# Designing a minibinder against TsaE

The target is the bacterial tRNA threonylcarbamoyladenosine biosynthesis protein TsaE.

Target sequence: MLAFIQTWRELKINKKSIKGTIEETQNLAYEISNNISGGHLILLNGEMGSGKTQFVKFLCENLDVMNIVSSPSFLILNKYQTRKKFDIFHFDFYRLQDTRDLVEIGFFEILESNDALVIIEWADMFRELFLNKKNIIDIYFNFIKDNINLREITVTR

Starting binder sequence: MIFYFKGYDQELLERTEDGNTVTEIYEYIDPETGDTIIKTIITTIDPDGRETIIIRIEHIPANQ

The predicted pose of the binder on its target:
């Protein structure tokens, strides 16, 4: 492992690559936030640090959320209030070991609510939960293995 | 169908269509570094109306 050989050159390269992706993540989040409502489901997948939580922060910013937005990976769920006719339920499946824990927090009731915008980080951990769901916006934040200057975001809706 | 992000002054370098897929290549300059940023947007709409958008961002260093 060469973690301590990470030079300022590598950090500088990572900063450049991330900046363009952050700007496009913001543009994407704003476009999506202008066209969604309660009843929509946003699935976010990608490696740690790839842009998932940053996307949620930008989306909530455009929806005038006043709460501090952070990944709920230890808590599984954060709820944010908006001035719109819906609330935002922000889940992170990274540490979820058993989908039965979702029953206890009311996840399935929230998922079916027309008053809820549901956002799930690491959704592929339990993709089968969404097989018959509609109004899904499916987003992947990808690093390109052989090109550190290249980032990719894929959106399907 | 054209996916459009508002924001920076971006120059459309190329737009191509191949069946149900549109590819657009935009260019802009990072004002802090002078690096060229190439943004490629690939939009596919299948017959049932499902939209897939791929956004690729590449940095080309100014001293290249």
């Amino acid at each position: 492992m060469l973690a301590f050989i990470q030079t300022w050159r590598e950090l500088k390269i990572n900063k450049k690559s991330i900046k363009g992706t952050i700007e496009e993540t913001q543009n994407l989040a704003y476009e999506i936030s202008n066209n969604i409502s309660g009843g929509h489901l946003i699935l976010l997948n990608g490696e740690m640090g790839s842009g998932k939580t940053q996307f949620v922060k930008f989306l909530c910013e455009n929806l005038d959320v006043m709460n501090i937005v952070s990944s709920p990976s230890f808590l599984i769920l954060n709820k944010y209030q908006t001035r719109k006719k819906f609330d935002i339920f922000h889940f992170d499946f990274y540490r979820l070991q058993d989908t039965r824990d979702l029953v206890e927090i009311g996840f399935f009731e929230i998922l079916e609510s027309n008053d809820a915008l549901v956002i799930i980080e690491w959704a592929d951990m339990f993709r089968e939960l969404f097989l018959n769901k509609k109004n899904i916006i499916d987003i992947y934040f990808n690093f390109i293995k052989d090109n550190i200057n290249l980032r990719e975001i894929t959106v399907t809706r | 169908m054209i996916f459009y992000f508002k924001g920076y002054d971006q120059e459309l370098l190329e737009r191509t269509e191949d069946g149900n897929t549109v590819t657009e290549i935009y260019e802009y300059i990072d004002p802090e570094t002078g690096d060229t940023i190439i943004k490629t947007i690939i939009t596919t709409i299948d017959p049932d109306g499902r939209e897939t958008i791929i956004i690729r961002i590449e940095h080309i260093p100014a001293n290249q």

All structures and binding effects here are computed predictions, and none is an experimental finding.

## Round 1

Does I53T damage predicted binding? It does, severely. Binder Ile53, in the fourth strand, makes a backbone hydrogen bond with target Val155, but the variant cannot be placed reliably. Threonine could make the same bond, so the loss may reflect its smaller, more polar side chain. The starting design remains the parent sequence.

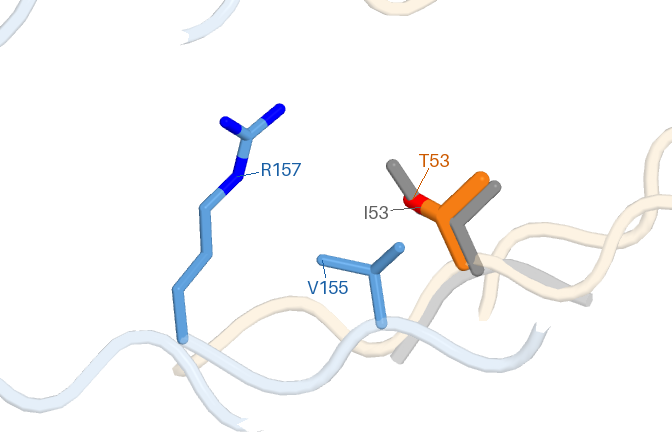
I53T overlaid on the earlier pose near target Val155 and Arg157, with the old side chain gray, the new one orange and target residues blue. Each close-up shows one of several predicted models, with close polar atoms joined by dashes; a bond that most other predictions lack is treated as absent in the text.

## Round 2

Do E51P and I55K together help or hurt? They hurt predicted binding badly. In the same strand, binder Glu51 makes a backbone hydrogen bond and a salt bridge with target Arg157, while binder Ile55 touches target Glu24 and pairs with the backbone of target Ile153. The variant has no dependable pose. Proline lacks a backbone hydrogen to donate and lysine puts charge in a hydrophobic position, so either could be responsible.

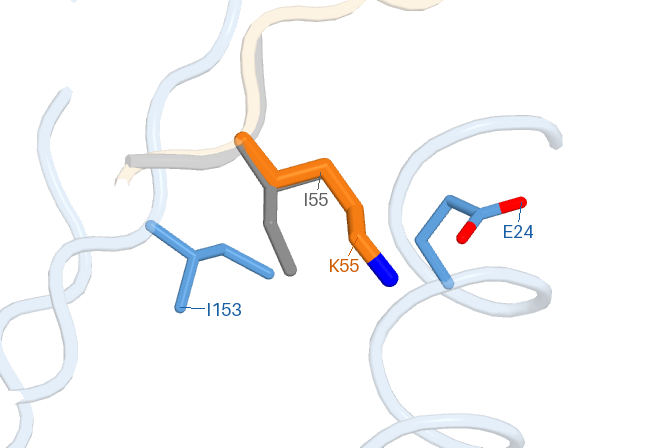
I55K overlaid on the earlier pose near target Glu24 and Ile153.

## Round 3

What is the verdict on I55V: tighter, looser or the same predicted binding? Much looser. Removing one carbon from binder Ile55, beside target Glu24 and Ile153, leaves the binding mode uncertain. Valine suits strands well, so the likelier problem is its shorter reach.

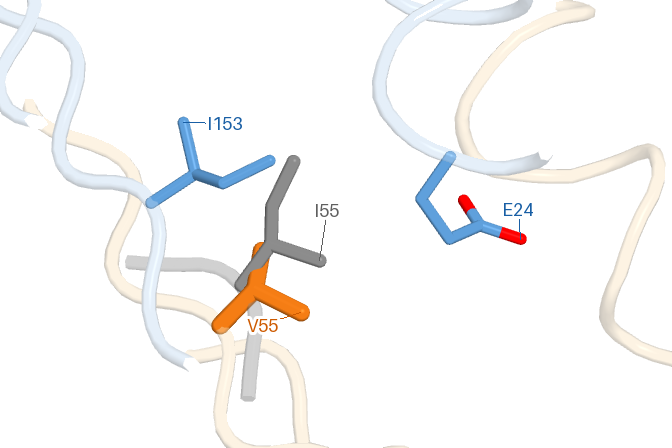
I55V overlaid on the earlier pose near target Glu24 and Ile153.

## Round 4

Does the P61E variant lose affinity for the target? No, predicted affinity is about the same. Neither proline nor glutamate holds a lasting contact from this loop position in the binder's tail. The parent sequence is unchanged.

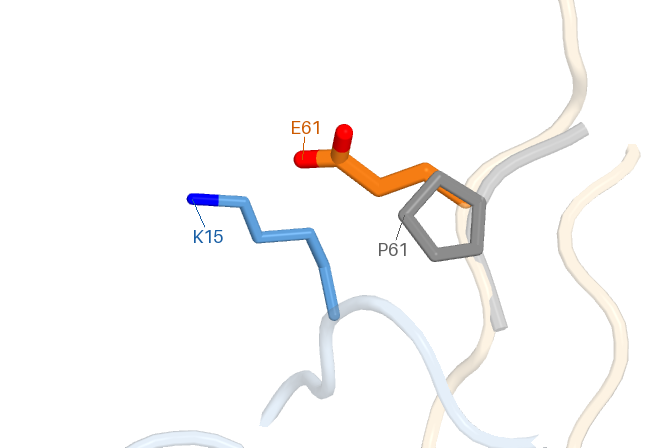
P61E near target Lys15, with the old binder overlaid on the new pose.

## Round 5

Do R50D and I53M damage binding? They do; predicted binding suffers greatly. Binder Arg50 rests against target Thr156, and binder Ile53 pairs with target Val155. No reliable complex emerges after the change. Position 53 may need isoleucine's particular shape, which would also fit round 1, but the charge reversal at 50 could be the cause.

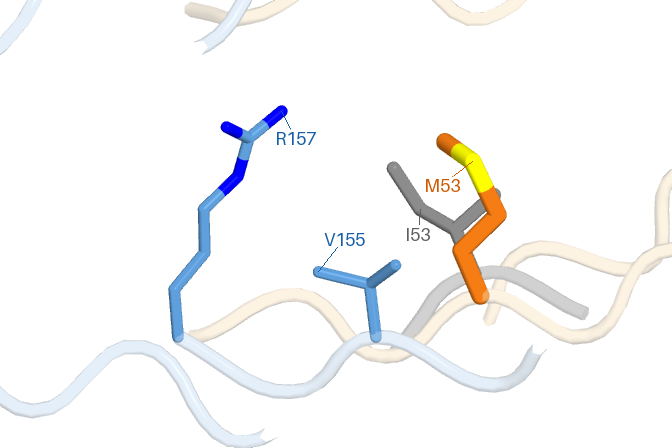
I53M overlaid on the earlier pose near target Val155 and Arg157.

## Round 6

Do D30H and E32M help or hurt? They help predicted binding. Binder Asp30, in the second strand, and Glu32, in the following loop, both form salt bridges with target Lys19. Their replacements lie against that lysine, and His30 also touches and hydrogen-bonds to target Glu23. Binder His59 gains contacts with target Ile18, Gly20 and Thr21, while binder Ile57 loses target Gly20.

Shedding negative charge near Glu23 may outweigh the lost salt bridges, though neither substitution can be credited alone. Both enter the parent sequence.

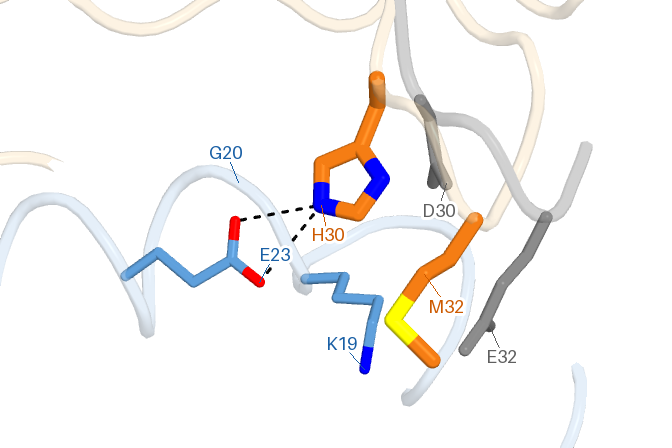
D30H and E32M beside target Lys19, Gly20 and Glu23.

## Round 7

With D46S and R56Q, is predicted binding tighter, looser or the same? Far looser. Binder Asp46, in the third strand, has no persistent target contact, whereas binder Arg56, in the fourth, forms a salt bridge with target Glu152. The variant finds no convincing pose. Losing that charge pair is a plausible cause, but Asp46 might also support the binder's fold.

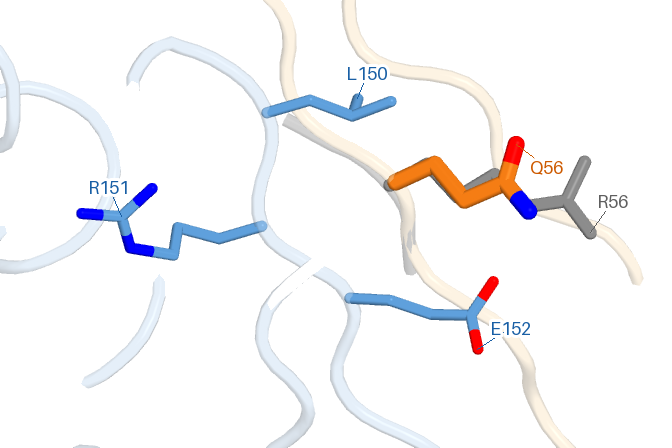
R56Q overlaid on the earlier pose near target Leu150, Arg151 and Glu152.

## Round 8

Does the F5K variant lose affinity? No, modelled affinity is preserved. From the binder's opening loop, Phe5 leans on target Glu24 and Asn27, and lysine keeps neither contact. The ring therefore seems dispensable, but with no gain, the parent sequence keeps it.

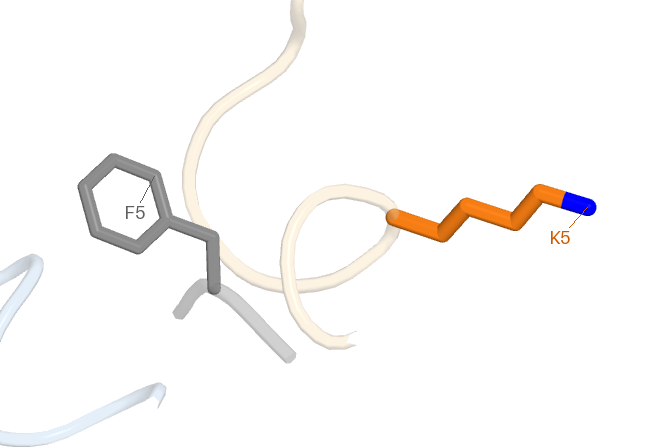
F5K with the old binder overlaid on the new pose and no target residue close enough to draw.

## Round 9

Does H59D damage binding? It doesn't; predicted binding improves. Binder His59, ending the fourth strand, hydrogen-bonds to the backbone of target Ser17, Gly20 and Asn149. Aspartate keeps the pairing with Asn149 and bonds to the backbone of target Lys19, Gly20 and Thr21, as well as Thr21's side chain. Binder Ile37 gains contact with target Gly20, while binder Phe3 and Thr33 lose target Leu28 and Lys16, respectively.

A target helix begins at Gly20, and the exposed backbone NH groups at a helix's start welcome a negative charge. That probably explains the gain, and Asp59 is carried forward.

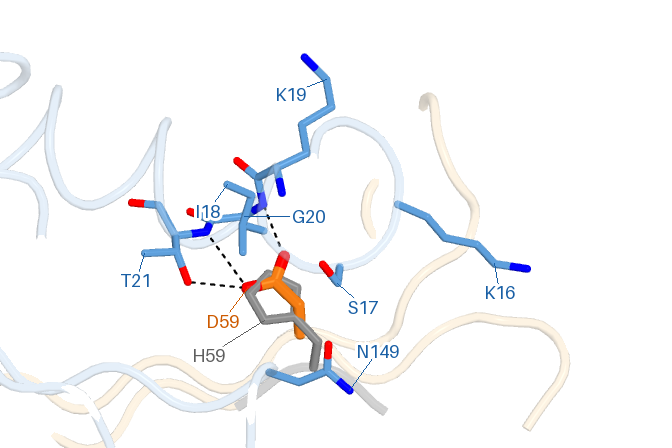
H59D beside target Lys19, Gly20, Thr21 and Asn149.

## Round 10

Do H30Y and E58Q help or hurt? Neither, in the prediction. Binder Tyr30 still touches target Lys19 but loses histidine's contact and hydrogen bond with target Glu23. In the fourth strand, binder Gln58 keeps target Leu150 and loses Asn149, while binder Ile57 gains target Ile153. The lost contacts may be minor or offset. The parent sequence stands.

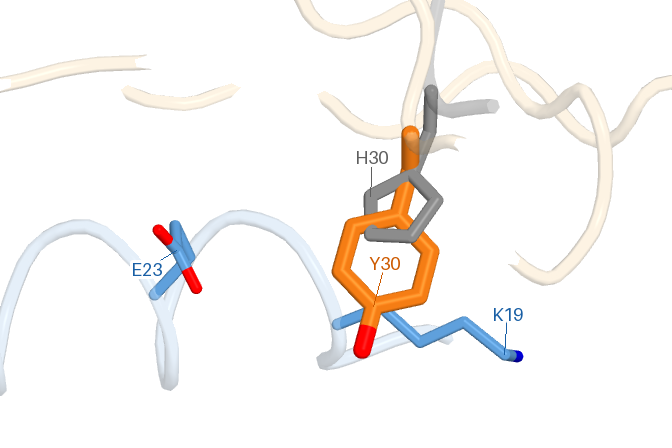
H30Y beside target Lys19 and Glu23.

## Round 11

Do T33V and A62Y give tighter, looser or the same binding? About the same is predicted. At binder loop position 33, valine touches target Lys19 just as the similarly shaped threonine does, and tail position 62 stays unengaged. Binder Ile57 gains target Ile153, while binder His30 loses its bond to target Glu23, again suggesting that bond is optional. Neither substitution is kept.

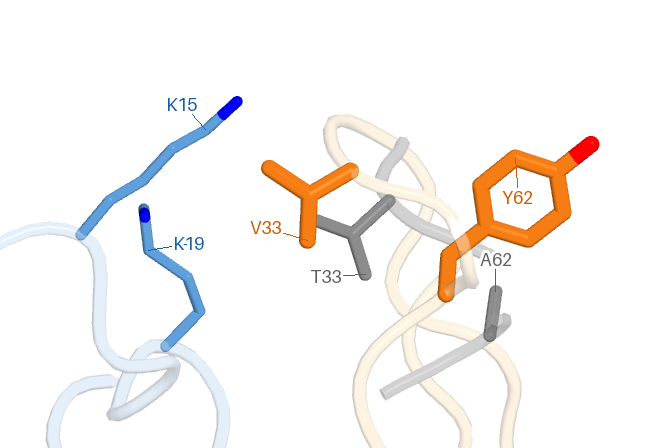
T33V and A62Y with target Lys15 and Lys19.

## Round 12

Does the variant with Y4F and E51Q lose affinity? No, computed affinity holds. Binder Tyr4, in the opening loop, touches target Tyr30, whereas phenylalanine only grazes target Asn27. Binder Gln51 loses the salt bridge to target Arg157 but keeps the backbone bond, which appears sufficient here. Binder Arg50 also leaves target Thr156. The parent sequence is retained.

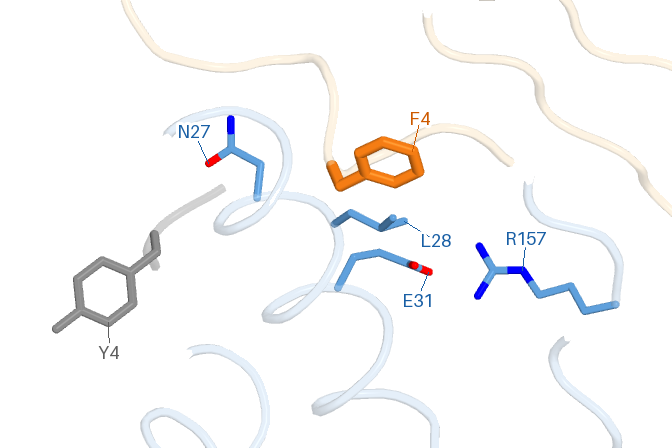
Y4F near target Asn27, Leu28, Glu31 and Arg157, with the old binder overlaid on the new pose.

## Round 13

Does I55L damage binding? It doesn't; predicted binding strengthens. Binder Ile55 now sits against target Leu28 and pairs with target Ile153, and leucine does both too. Binder Arg56 gains target Leu150, and binder Arg50 loses target Thr156. These contacts do not clearly explain the gain. Leucine branches farther from the backbone and may fill the space better, consistent with the shorter valine's poor result. Leu55 joins the parent sequence.

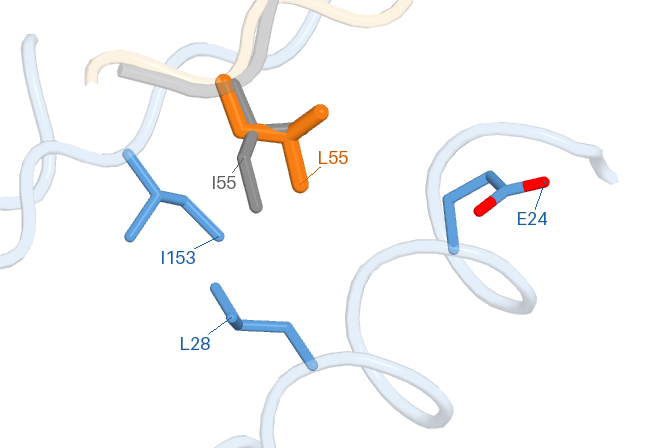
I55L beside target Glu24, Leu28 and Ile153.

## Round 14

Does I57R help or hurt? It hurts predicted binding greatly. Binder Ile57 pairs with the backbone of target Arg151 and nestles against target Thr21 and Glu24. With arginine, the binder's placement becomes unreliable. Despite the nearby glutamate, this spot probably cannot accommodate a bulky, charged group.

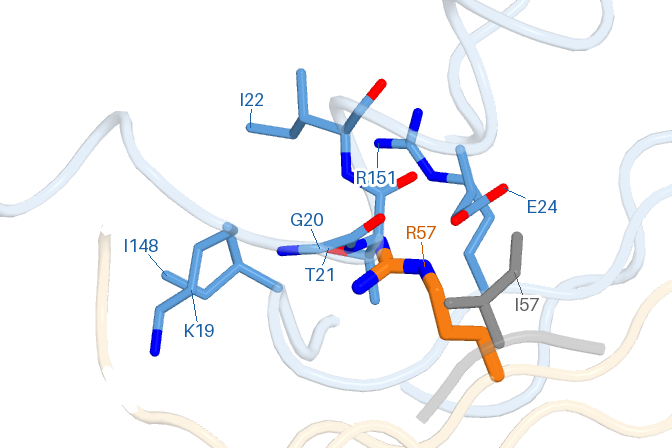
I57R overlaid on the earlier pose near target Thr21, Glu24 and Arg151.

## Round 15

What is the verdict on E51K: tighter, looser or the same? The same, by prediction. In the current parent sequence, binder Glu51 holds target Arg157 only through the backbone, and lysine does likewise. Binder Arg50 regains target Thr156, and binder Asp59 touches target Lys19. Charge seems to matter little at position 51, and glutamate stays.

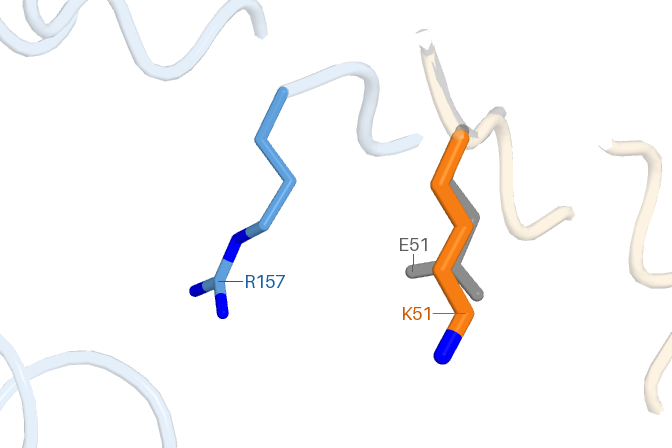
E51K beside target Arg157.

## Round 16

Does the variant with I2M and I57M lose affinity? No, predicted affinity is largely unchanged. Binder loop position 2 only brushes target Glu31 either way. Binder Met57 keeps isoleucine's contacts and adds packing against target Arg151 and Ile153. Binder Glu58 bonds to target Asn147, and binder Asp59 trades its pairing with target Asn149 for contacts with target Lys19 and Gly20. Methionine probably fits where arginine does not because it is smaller and nonpolar. Neither substitution is adopted.

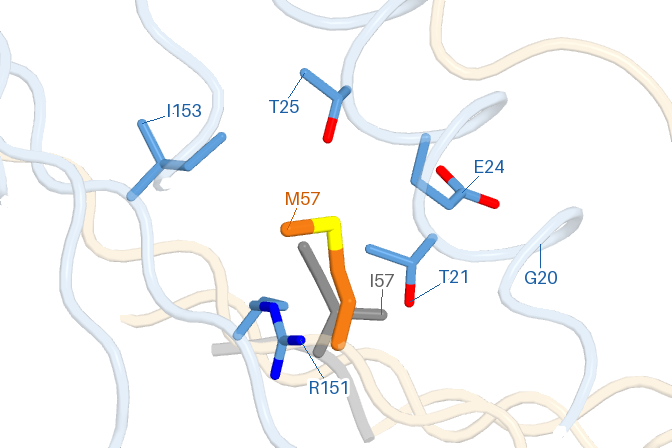
I57M beside target Thr21, Glu24, Arg151 and Ile153.

## Round 17

Does Y8K damage binding? It does; predicted binding weakens. Binder Tyr8, in the opening loop, by now only skims target Glu23, and lysine makes no lasting contact. Binder Arg56 loses target Leu150, although binder Gln10, Glu58 and Asp59 gain hydrogen bonds to target Glu24, Asn147 and Lys19, respectively. The contacts leave the decline unexplained, and tyrosine stays.

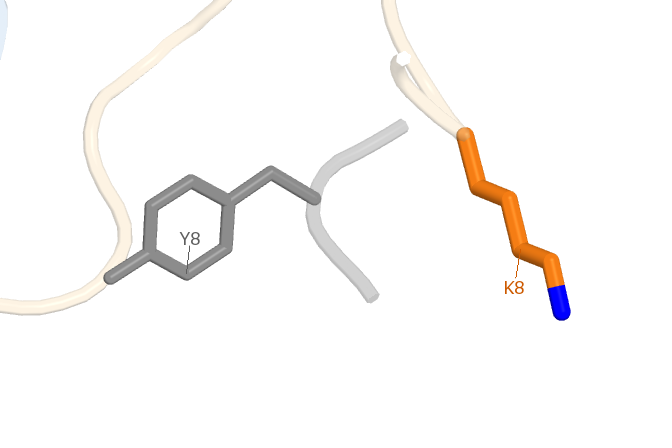
Y8K with the old binder overlaid on the new pose and no target residue close enough to draw.

## Round 18

Do K39R and R56I help or hurt? They hurt predicted binding severely. Binder Lys39, in the third strand, forms a salt bridge with target Glu24, while binder Arg56 touches target Leu150 and bridges to target Glu152. The variant yields no trustworthy pose. As in round 7, suspicion falls on losing Arg56, but the bulkier Arg39 cannot be excluded.

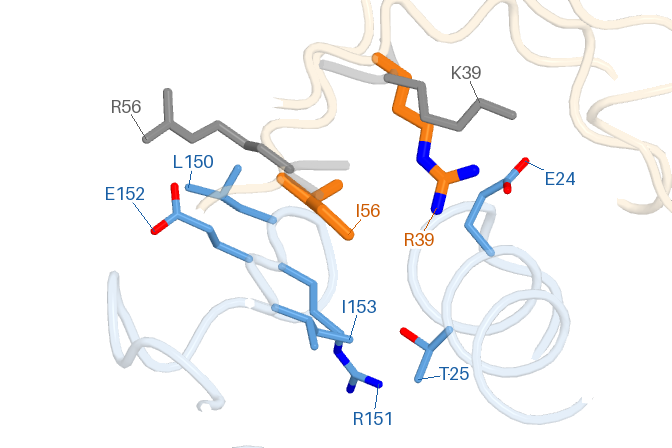
K39R and R56I overlaid on the earlier pose near target Glu24, Leu150 and Glu152.

## The resulting design

The best design comes from round 13 and carries D30H, E32M, I55L and H59D. It is predicted to bind far better than the start, with a confidently modelled interface.

Final binder sequence: MIFYFKGYDQELLERTEDGNTVTEIYEYIHPMTGDTIIKTIITTIDPDGRETIILRIEDIPANQ

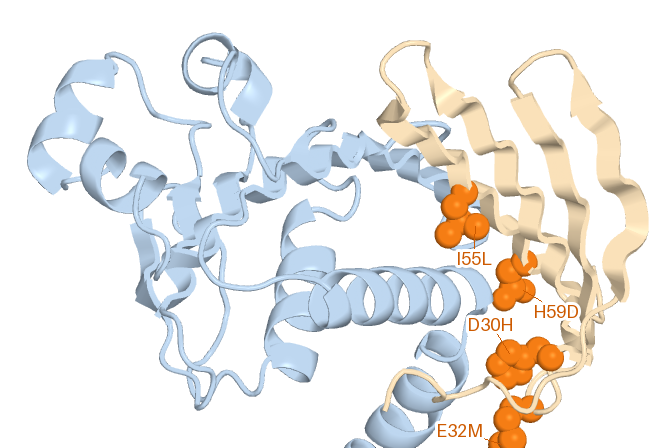
The whole final complex, with the target pale blue, the binder pale orange and the side chains that differ from the start as orange spheres.

## What TsaE wants from a binder

The predictions favor a binder strand that pairs with the target's last strand, with binder positions 51, 53, 55, 57 and 59 bonding to the backbone of target Arg157, Val155, Ile153, Arg151 and Asn149. They favor isoleucine at 53, leucine at 55 against target Leu28, and isoleucine or methionine at 57. Aspartate at 59 suits the start of the target helix, while position 51 accepts acidic, neutral or basic side chains.

Around that strand, the favored design keeps binder Arg56 opposite target Glu152 and binder Lys39 opposite target Glu24, though neither is tested alone. Binder His30 and Met32, as a pair, fare better than the original acids near target Lys19 and Glu23. Binder positions 2, 4, 5, 33, 61 and 62 tolerate the substitutions tried.

The predictions argue against threonine at 53, valine at 55, arginine at 57 and lysine at 8. Proline at 51, lysine at 55, aspartate at 50, methionine at 53 and removal of Arg56 also look risky, though each appears only in a double substitution.